# Shaping a minibinder against the arsenate reductase ArsC

The starting design is a 68-residue helical minibinder that lays its fourth helix across ArsC, an arsenate reductase from Desulfoferrobacter suflitae. The structures and binding effects described here are computed predictions, with no experimental measurements behind them.

Target sequence: MEKLKILFLCTGNSCRSQMAEGWTRHLKTDLIEPYSAGVEPHGIDPRAVKAMAEVGIDISQHRSKDVSEVEQIDFDYVVTVCDRAHESCPFFPAKTKVMHVGFDDPPRLAAGSSSEEEIMAHYRRVRDEIRTFVEKLPSVLSDE

Starting binder: DRFMRAFEKLKEFVNNNPEIVEKGYYKEILKEAKKIAKEFGLSEPEFPLLVFGILQYMRAWRKRKAAQ

The two are predicted to dock like this:
Amino acid sequence: MEKLKILFLCTGNSCRSQMAEGWTRHLKTDLIEPYSAGVEPHGIDPRAVKAMAEVGIDISQHRSKDVSEVEQIDFDYVVTVCDRAHESCPFFPAKTKVMHVGFDDPPRLAAGSSSEEEIMAHYRRVRDEIRTFVEKLPSVLSDE
Amino acid sequence: DRFMRAFEKLKEFVNNNPEIVEKGYYKEILKEAKKIAKEFGLSEPEFPLLVFGILQYMRAWRKRKAAQ
């Protein structure tokens, strides 16, 4: 059976969507072919790389990329990994379904933090929340 | 539906600017999408979806033209 192609989509493709891609490749490689992209990429977040490395997942070779670099792929699902999602929006290749999942933004949470330890705690919490979501893939996508 | 109206307006832009569609000028598409997203008050998760959707529309357009 062919793997499901899932795009994790956010604005910057620096942290949350990269973590989601990394977790999905690690935990669901038999079922899912994961991708990630943004609309205004500005490089992978080194703290996201560090947080994932702490749990044995190497995303250091991932690139922050815009959606035009993956537009040729026929995705089964697009999952927005941004702040709180709205109800489903119509999507314009007919077979692609859209799901919205909200995660806090680690750089935003870390603003005003006074130490690297405090900053990384935000990244680790969101990393682990994303793992919990990925563990529910792909079945959570079919809960229509 | 604000998202659907925004998407229709962005489709009008690409239909009226075929050179942008044919050349794949992402920055021009992004610039117009930002303007339209602000005009219609789209939320943070809706903006990336608007951009992804218009790229899929443009891909379909390019495929039809290439088949001629």

On helix 4, binder Pro48, Leu49 and Phe52 cover target strand residues including Leu9, Val98 and Val78. Farther along, binder Arg59 and Arg62 form salt bridges with target Asp74 and Glu71. From helix 3, binder Tyr26 hydrogen-bonds to the backbone of target Val39, and binder Lys34 pairs with target Glu40. Each step makes one or more swaps in the baseline, the best design so far.

## Helix 4 and the loop leading into it

The first step is S43P, and the binder is likely tighter for it. Binder Ser43 only grazes target His86, and proline makes no lasting contact, so contacts do not explain the gain. Proline may stiffen the loop before helix 4. This design becomes the baseline.

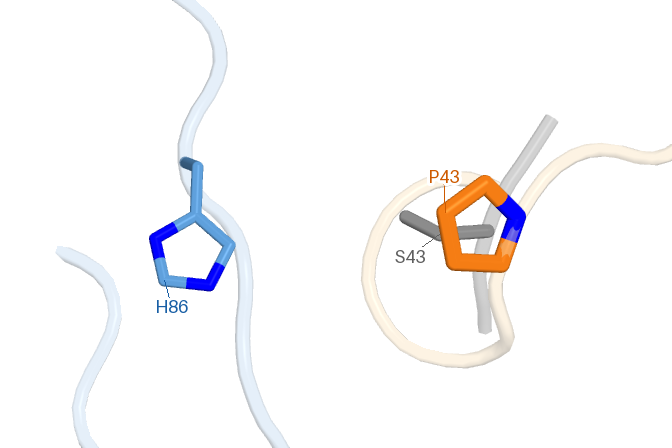
S43P near target His86, with the old side chain gray, the new one orange and target residues blue. Here and below, any dashes link polar atoms that lie close in one sampled model; the text follows the consensus of the predictions, so the two can differ.

Relative to the baseline, P45H/E46Q leaves predicted association about the same. Binder His45 keeps proline's contact with target Cys82, reaches His100 and hydrogen-bonds to His86. Binder Gln46 meets target Pro90, where glutamate had no steady partner. The added contacts bring no clear benefit, and the baseline stays.

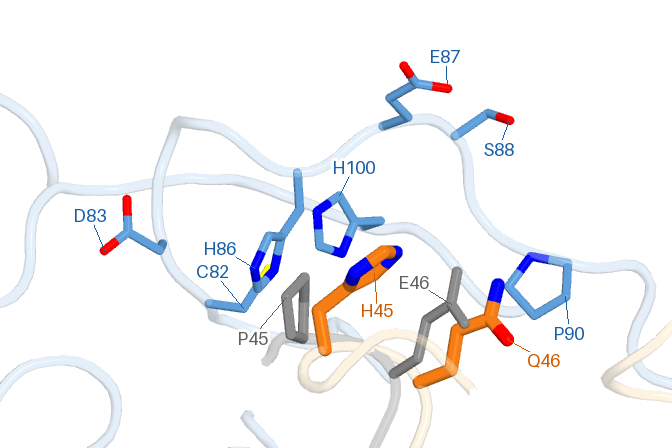
P45H/E46Q among target Cys82, His86, Pro90 and His100.

With F52Y/R59S installed, the binder is expected to be inferior. Binder Tyr52 retains phenylalanine's contacts and adds target Val67 and Phe92, but brings a hydroxyl into oily surroundings. Ser59 loses arginine's salt bridge to target Asp74 and its hydrogen bonds to the Glu71 and Gln72 backbone. Either swap could be responsible, and neither is kept.

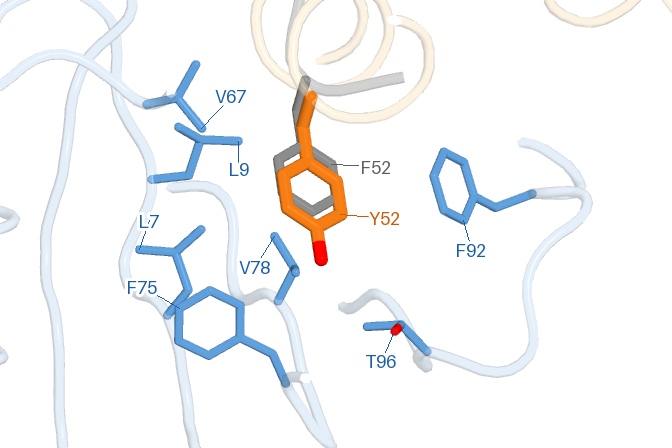
F52Y beside target Leu7, Val67, Phe75, Val78 and Phe92.

## Helix 1 and the start of helix 4

D1N is likely detrimental to binding and is dropped. Neither residue at the binder's first position touches the target steadily. Binder Tyr26 stops packing against target Val39, but how this distant swap would cause that is unclear.

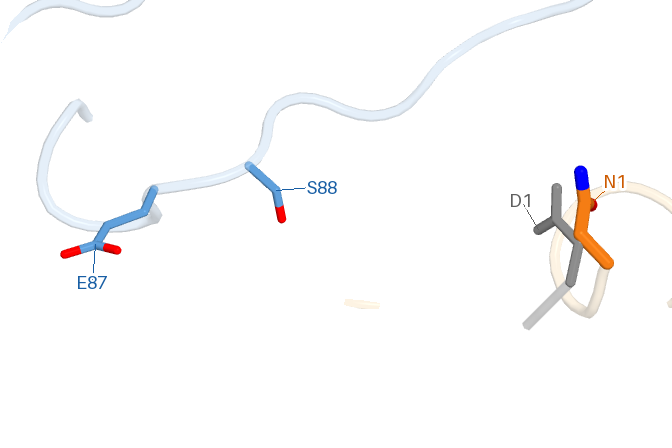
D1N with target Glu87 and Ser88.

Think of P45H/P48L as a large predicted upgrade. Binder His45 trades proline's contact with target Cys82 for His86, His100 and a hydrogen bond to the Ser88 backbone. Binder Leu48 keeps proline's partners, target Leu9 and Cys10, and extends to Val39 and Thr80. Binder Glu44 also gains a hydrogen bond to target Thr11 and rests against Cys82.

Leucine plausibly fills this largely nonpolar hollow better, and replacing prolines may favor a more regular helix. Histidine brought no clear gain alongside E46Q, but neither of the present swaps is made alone, so the credit belongs to the pair. Both enter the baseline.

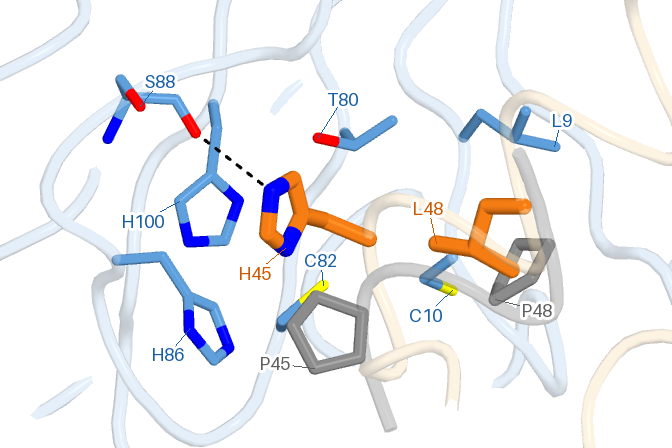
P45H/P48L among target Leu9, Cys10, Thr80, His86, Ser88 and His100.

In silico, the F7M/E44D variant's affinity is on par with the baseline. Binder Met7 gives up phenylalanine's contact with target Pro93. The shorter Asp44 loses the hydrogen bond to target Thr11 and only brushes Cys82. These contacts appear dispensable here, and the baseline is unchanged.

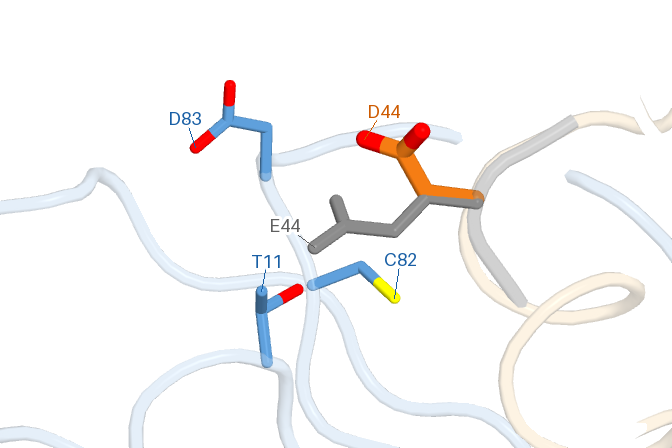
E44D near target Thr11, Cys82 and Asp83.

Next comes K11I, which likely loosens binding and is set aside. Binder position 11 has no steady target contact either way. Yet binder Met4 leaves target Pro93, and binder Leu30 and Phe47 leave Val39, suggesting an indirect effect on how the helices sit.

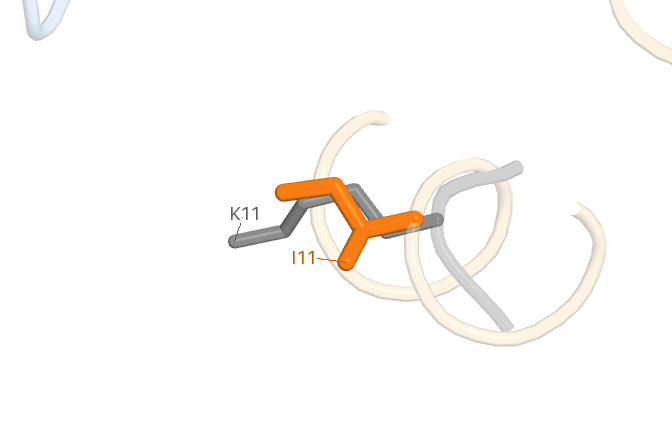
K11I, with no target residue close enough to draw.

## The face of helix 4 and its charged rim

Relative to the baseline, E46Y/R59H does not appreciably alter predicted association, so it is not adopted. Binder Tyr46 stays against target Pro90 and hydrogen-bonds to the Ser88 backbone, while binder His45 loses its own bond there. His59 lies against target Glu71 and Gln72 without arginine's hydrogen bonds or salt bridge. Those links may be optional, or their loss may be offset, perhaps by a new salt bridge from binder Arg2 to target Glu87.

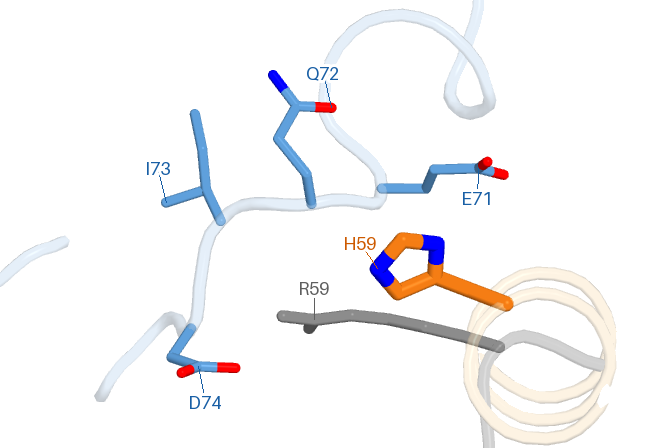
R59H beside target Glu71, Gln72 and Asp74.

With L49D/L55Y installed, the binder is predicted to be far inferior, and no reliable pose emerges. In the baseline, binder Leu49 nestles among target Thr80, Pro90, Phe92 and Val98, while Leu55 lies on Val67 and Ser68. Burying aspartate would strip water from its charge, and tyrosine might crowd its site. Their separate effects are unknown, and both are discarded.

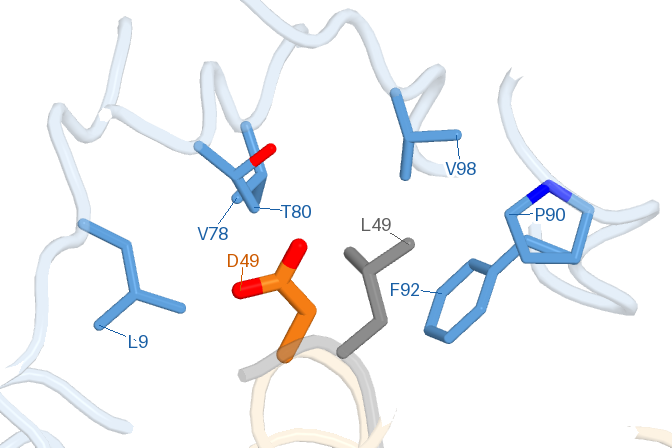
L49D laid onto the earlier design's pose, among target Thr80, Pro90, Phe92 and Val98.

E44D/L48R is likely very detrimental to binding and is also dropped. Binder Asp44 has no lasting contact. Arg48 abandons leucine's packing against target Leu9, Cys10 and Thr80, instead forming a hydrogen bond to the Val39 backbone and a salt bridge with Asp66. Since E44D was tolerated alongside F7M, suspicion falls on arginine, whose polar links seem a poor substitute for filling the hollow.

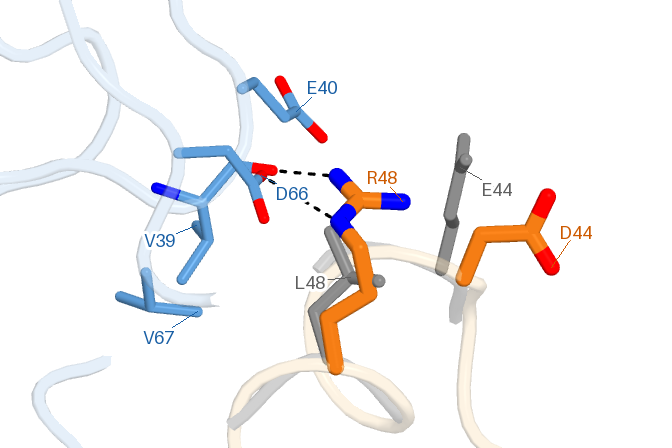
L48R/E44D with target Val39, Glu40 and Asp66, the old binder laid onto the new pose.

Think of E44K/F47E as neutral for predicted binding. Binder Lys44 still touches target Cys82 but loses the Thr11 hydrogen bond. Binder Glu47 gives up phenylalanine's contact with target Val39 and sits near the like-charged Glu40. Both positions seem forgiving, although opposing effects could cancel. The baseline holds.

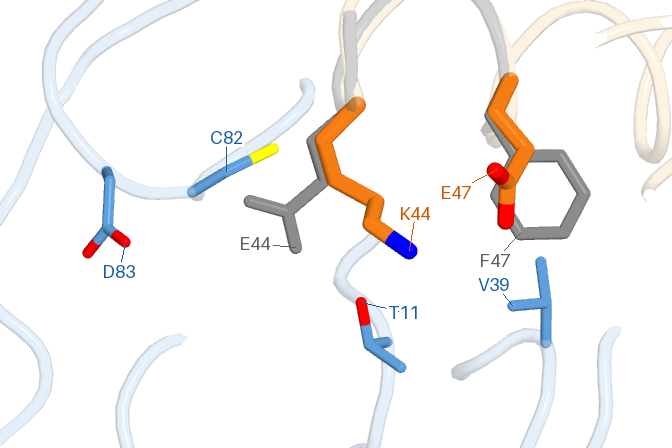
E44K/F47E with target Thr11, Val39, Cys82 and Asp83.

In silico, the K34F/R62H variant's affinity declines, so the baseline stays. Binder Lys34 and Arg62 had formed salt bridges with target Glu40 and Glu71, and neither replacement holds a steady contact. The acidic rim probably favors long, positive side chains, though this step cannot say which bridge matters more.

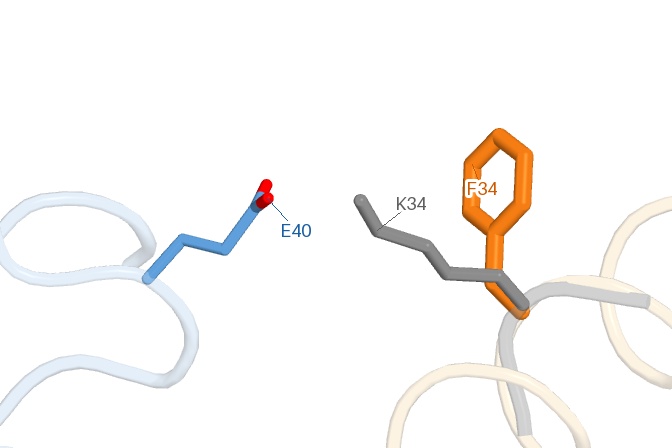
K34F near target Glu40.

## The surface around target Pro90 and His86

L49R likely gives a looser binder and is not kept. Of leucine's partners, binder Arg49 retains only target Val98. Binder Phe3 also comes off target Pro90 and Phe92, and Met4 off Pro93. A long, charged side chain seems to unsettle this hydrophobic cluster.

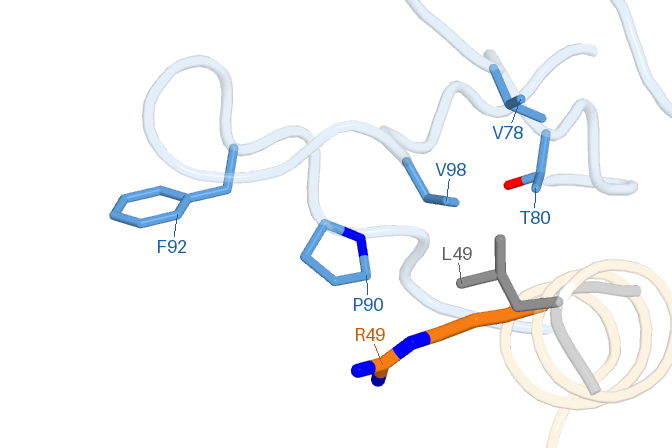
L49R among target Thr80, Pro90, Phe92 and Val98.

Relative to the baseline, E44D/L49R is predicted to weaken association greatly, leaving no trustworthy pose, and is discarded. With L49R alone, binder Glu44 found new hydrogen bonds to target Asp83 and Glu87. The shorter aspartate may be unable to offer that support, so a swap tolerated earlier could become costly once Leu49 is gone.

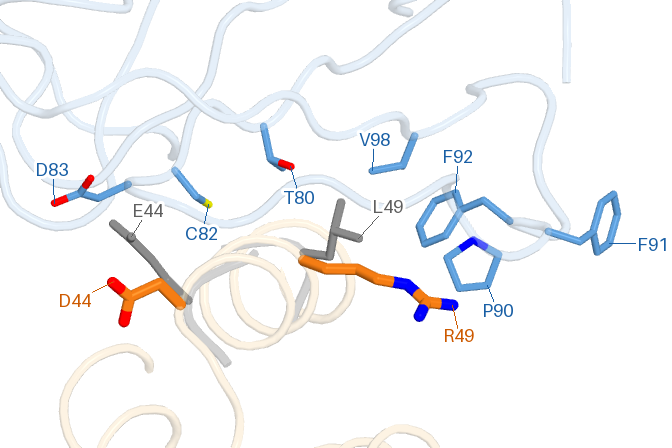
L49R/E44D with target Cys82, Asp83, Pro90, Phe92 and Val98.

With F3Y/E44Q installed, the binder is expected to be roughly equivalent. Binder Tyr3 preserves the aromatic packing on target Pro90 and Phe92, and Gln44 preserves glutamate's contacts with Thr11 and Cys82. Binder Phe7 slips off target Pro93 at no evident cost. These conservative swaps are not carried forward.

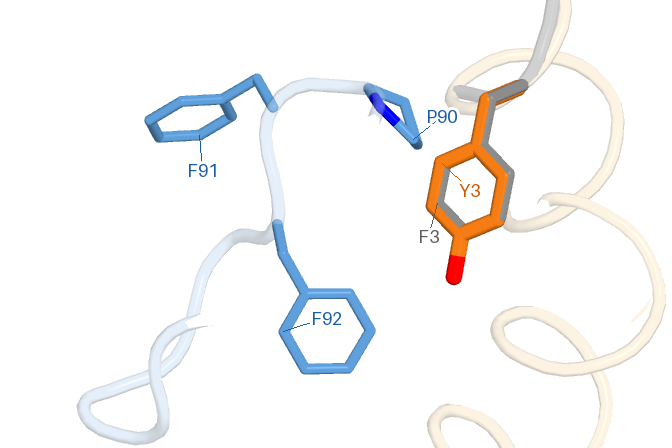
F3Y against target Pro90, Phe91 and Phe92.

L49A is likely detrimental to binding, so leucine stays. Binder Ala49 only skims target Thr80, Phe92 and Val98. Binder Phe52 also loses target Phe92, and Arg59 its bond to the Glu71 backbone. Since alanine adds no charge, the site appears to need bulk as well as nonpolar character.

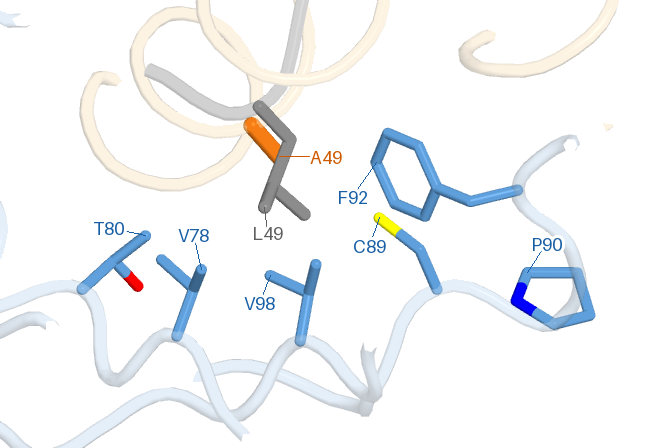
L49A among target Thr80, Pro90, Phe92 and Val98.

Think of P43A as a neutral swap in the predictions. Binder Ala43 just grazes target Glu87, where proline had no steady contact. Alanine lacks proline's ring, so rigidity alone is a doubtful explanation for the earlier gain over serine. Proline remains in the baseline.

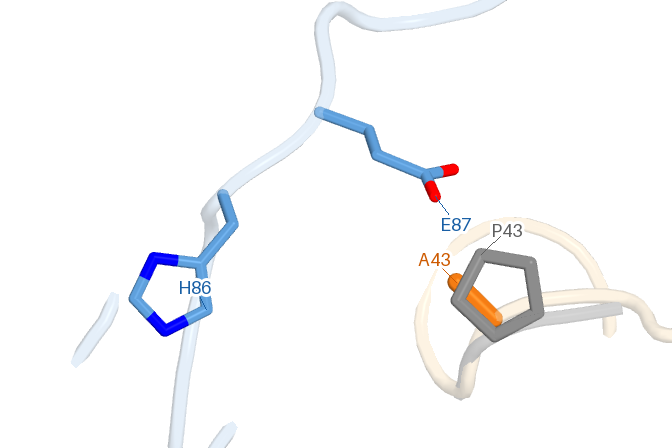
P43A near target His86 and Glu87.

In silico, the H45S variant's affinity falls sharply, and no dependable pose is found. Serine is probably too small to replace binder His45's packing against target His86 and His100 while reaching the Ser88 backbone. This lone swap supports an anchoring role for histidine, which is retained.

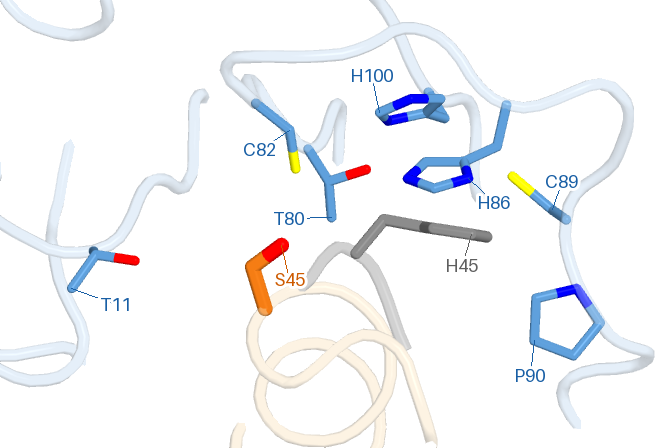
H45S laid onto the earlier design's pose, near target Cys82, His86 and His100.

## What ArsC wants from a binder

The best design carries S43P/P45H/P48L. It is predicted to bind far better than the start, and its interface is modelled with confidence.

Final binder: DRFMRAFEKLKEFVNNNPEIVEKGYYKEILKEAKKIAKEFGLPEHEFLLLVFGILQYMRAWRKRKAAQ

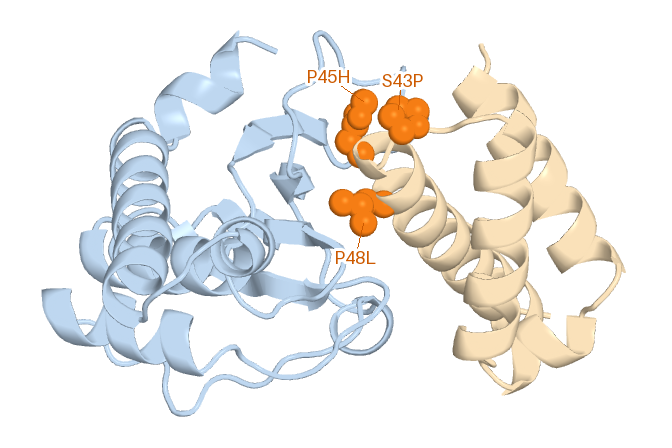
The final complex, with the target pale blue, the binder pale orange and side chains that differ from the start as orange spheres.

The predictions favor a hydrophobic core on binder helix 4: leucine at 48 over target Leu9 and Cys10, and leucine at 49 among Thr80, Pro90, Phe92 and Val98. Beside it, they favor histidine at binder position 45, against target His86 and His100. Binder Phe52 and Leu55 extend the nonpolar face, though each was changed only in combination.

Around the core, the predictions favor proline or alanine at binder position 43, and keeping Lys34 and Arg62 as a pair opposite the target's glutamates. Binder positions 44, 46 and 47 appear more permissive while the core is intact. The changes to avoid are putting charge at 48 or 49, shrinking 45 or 49, and assuming that residues without target contacts, such as binder Asp1 and Lys11, are free to vary.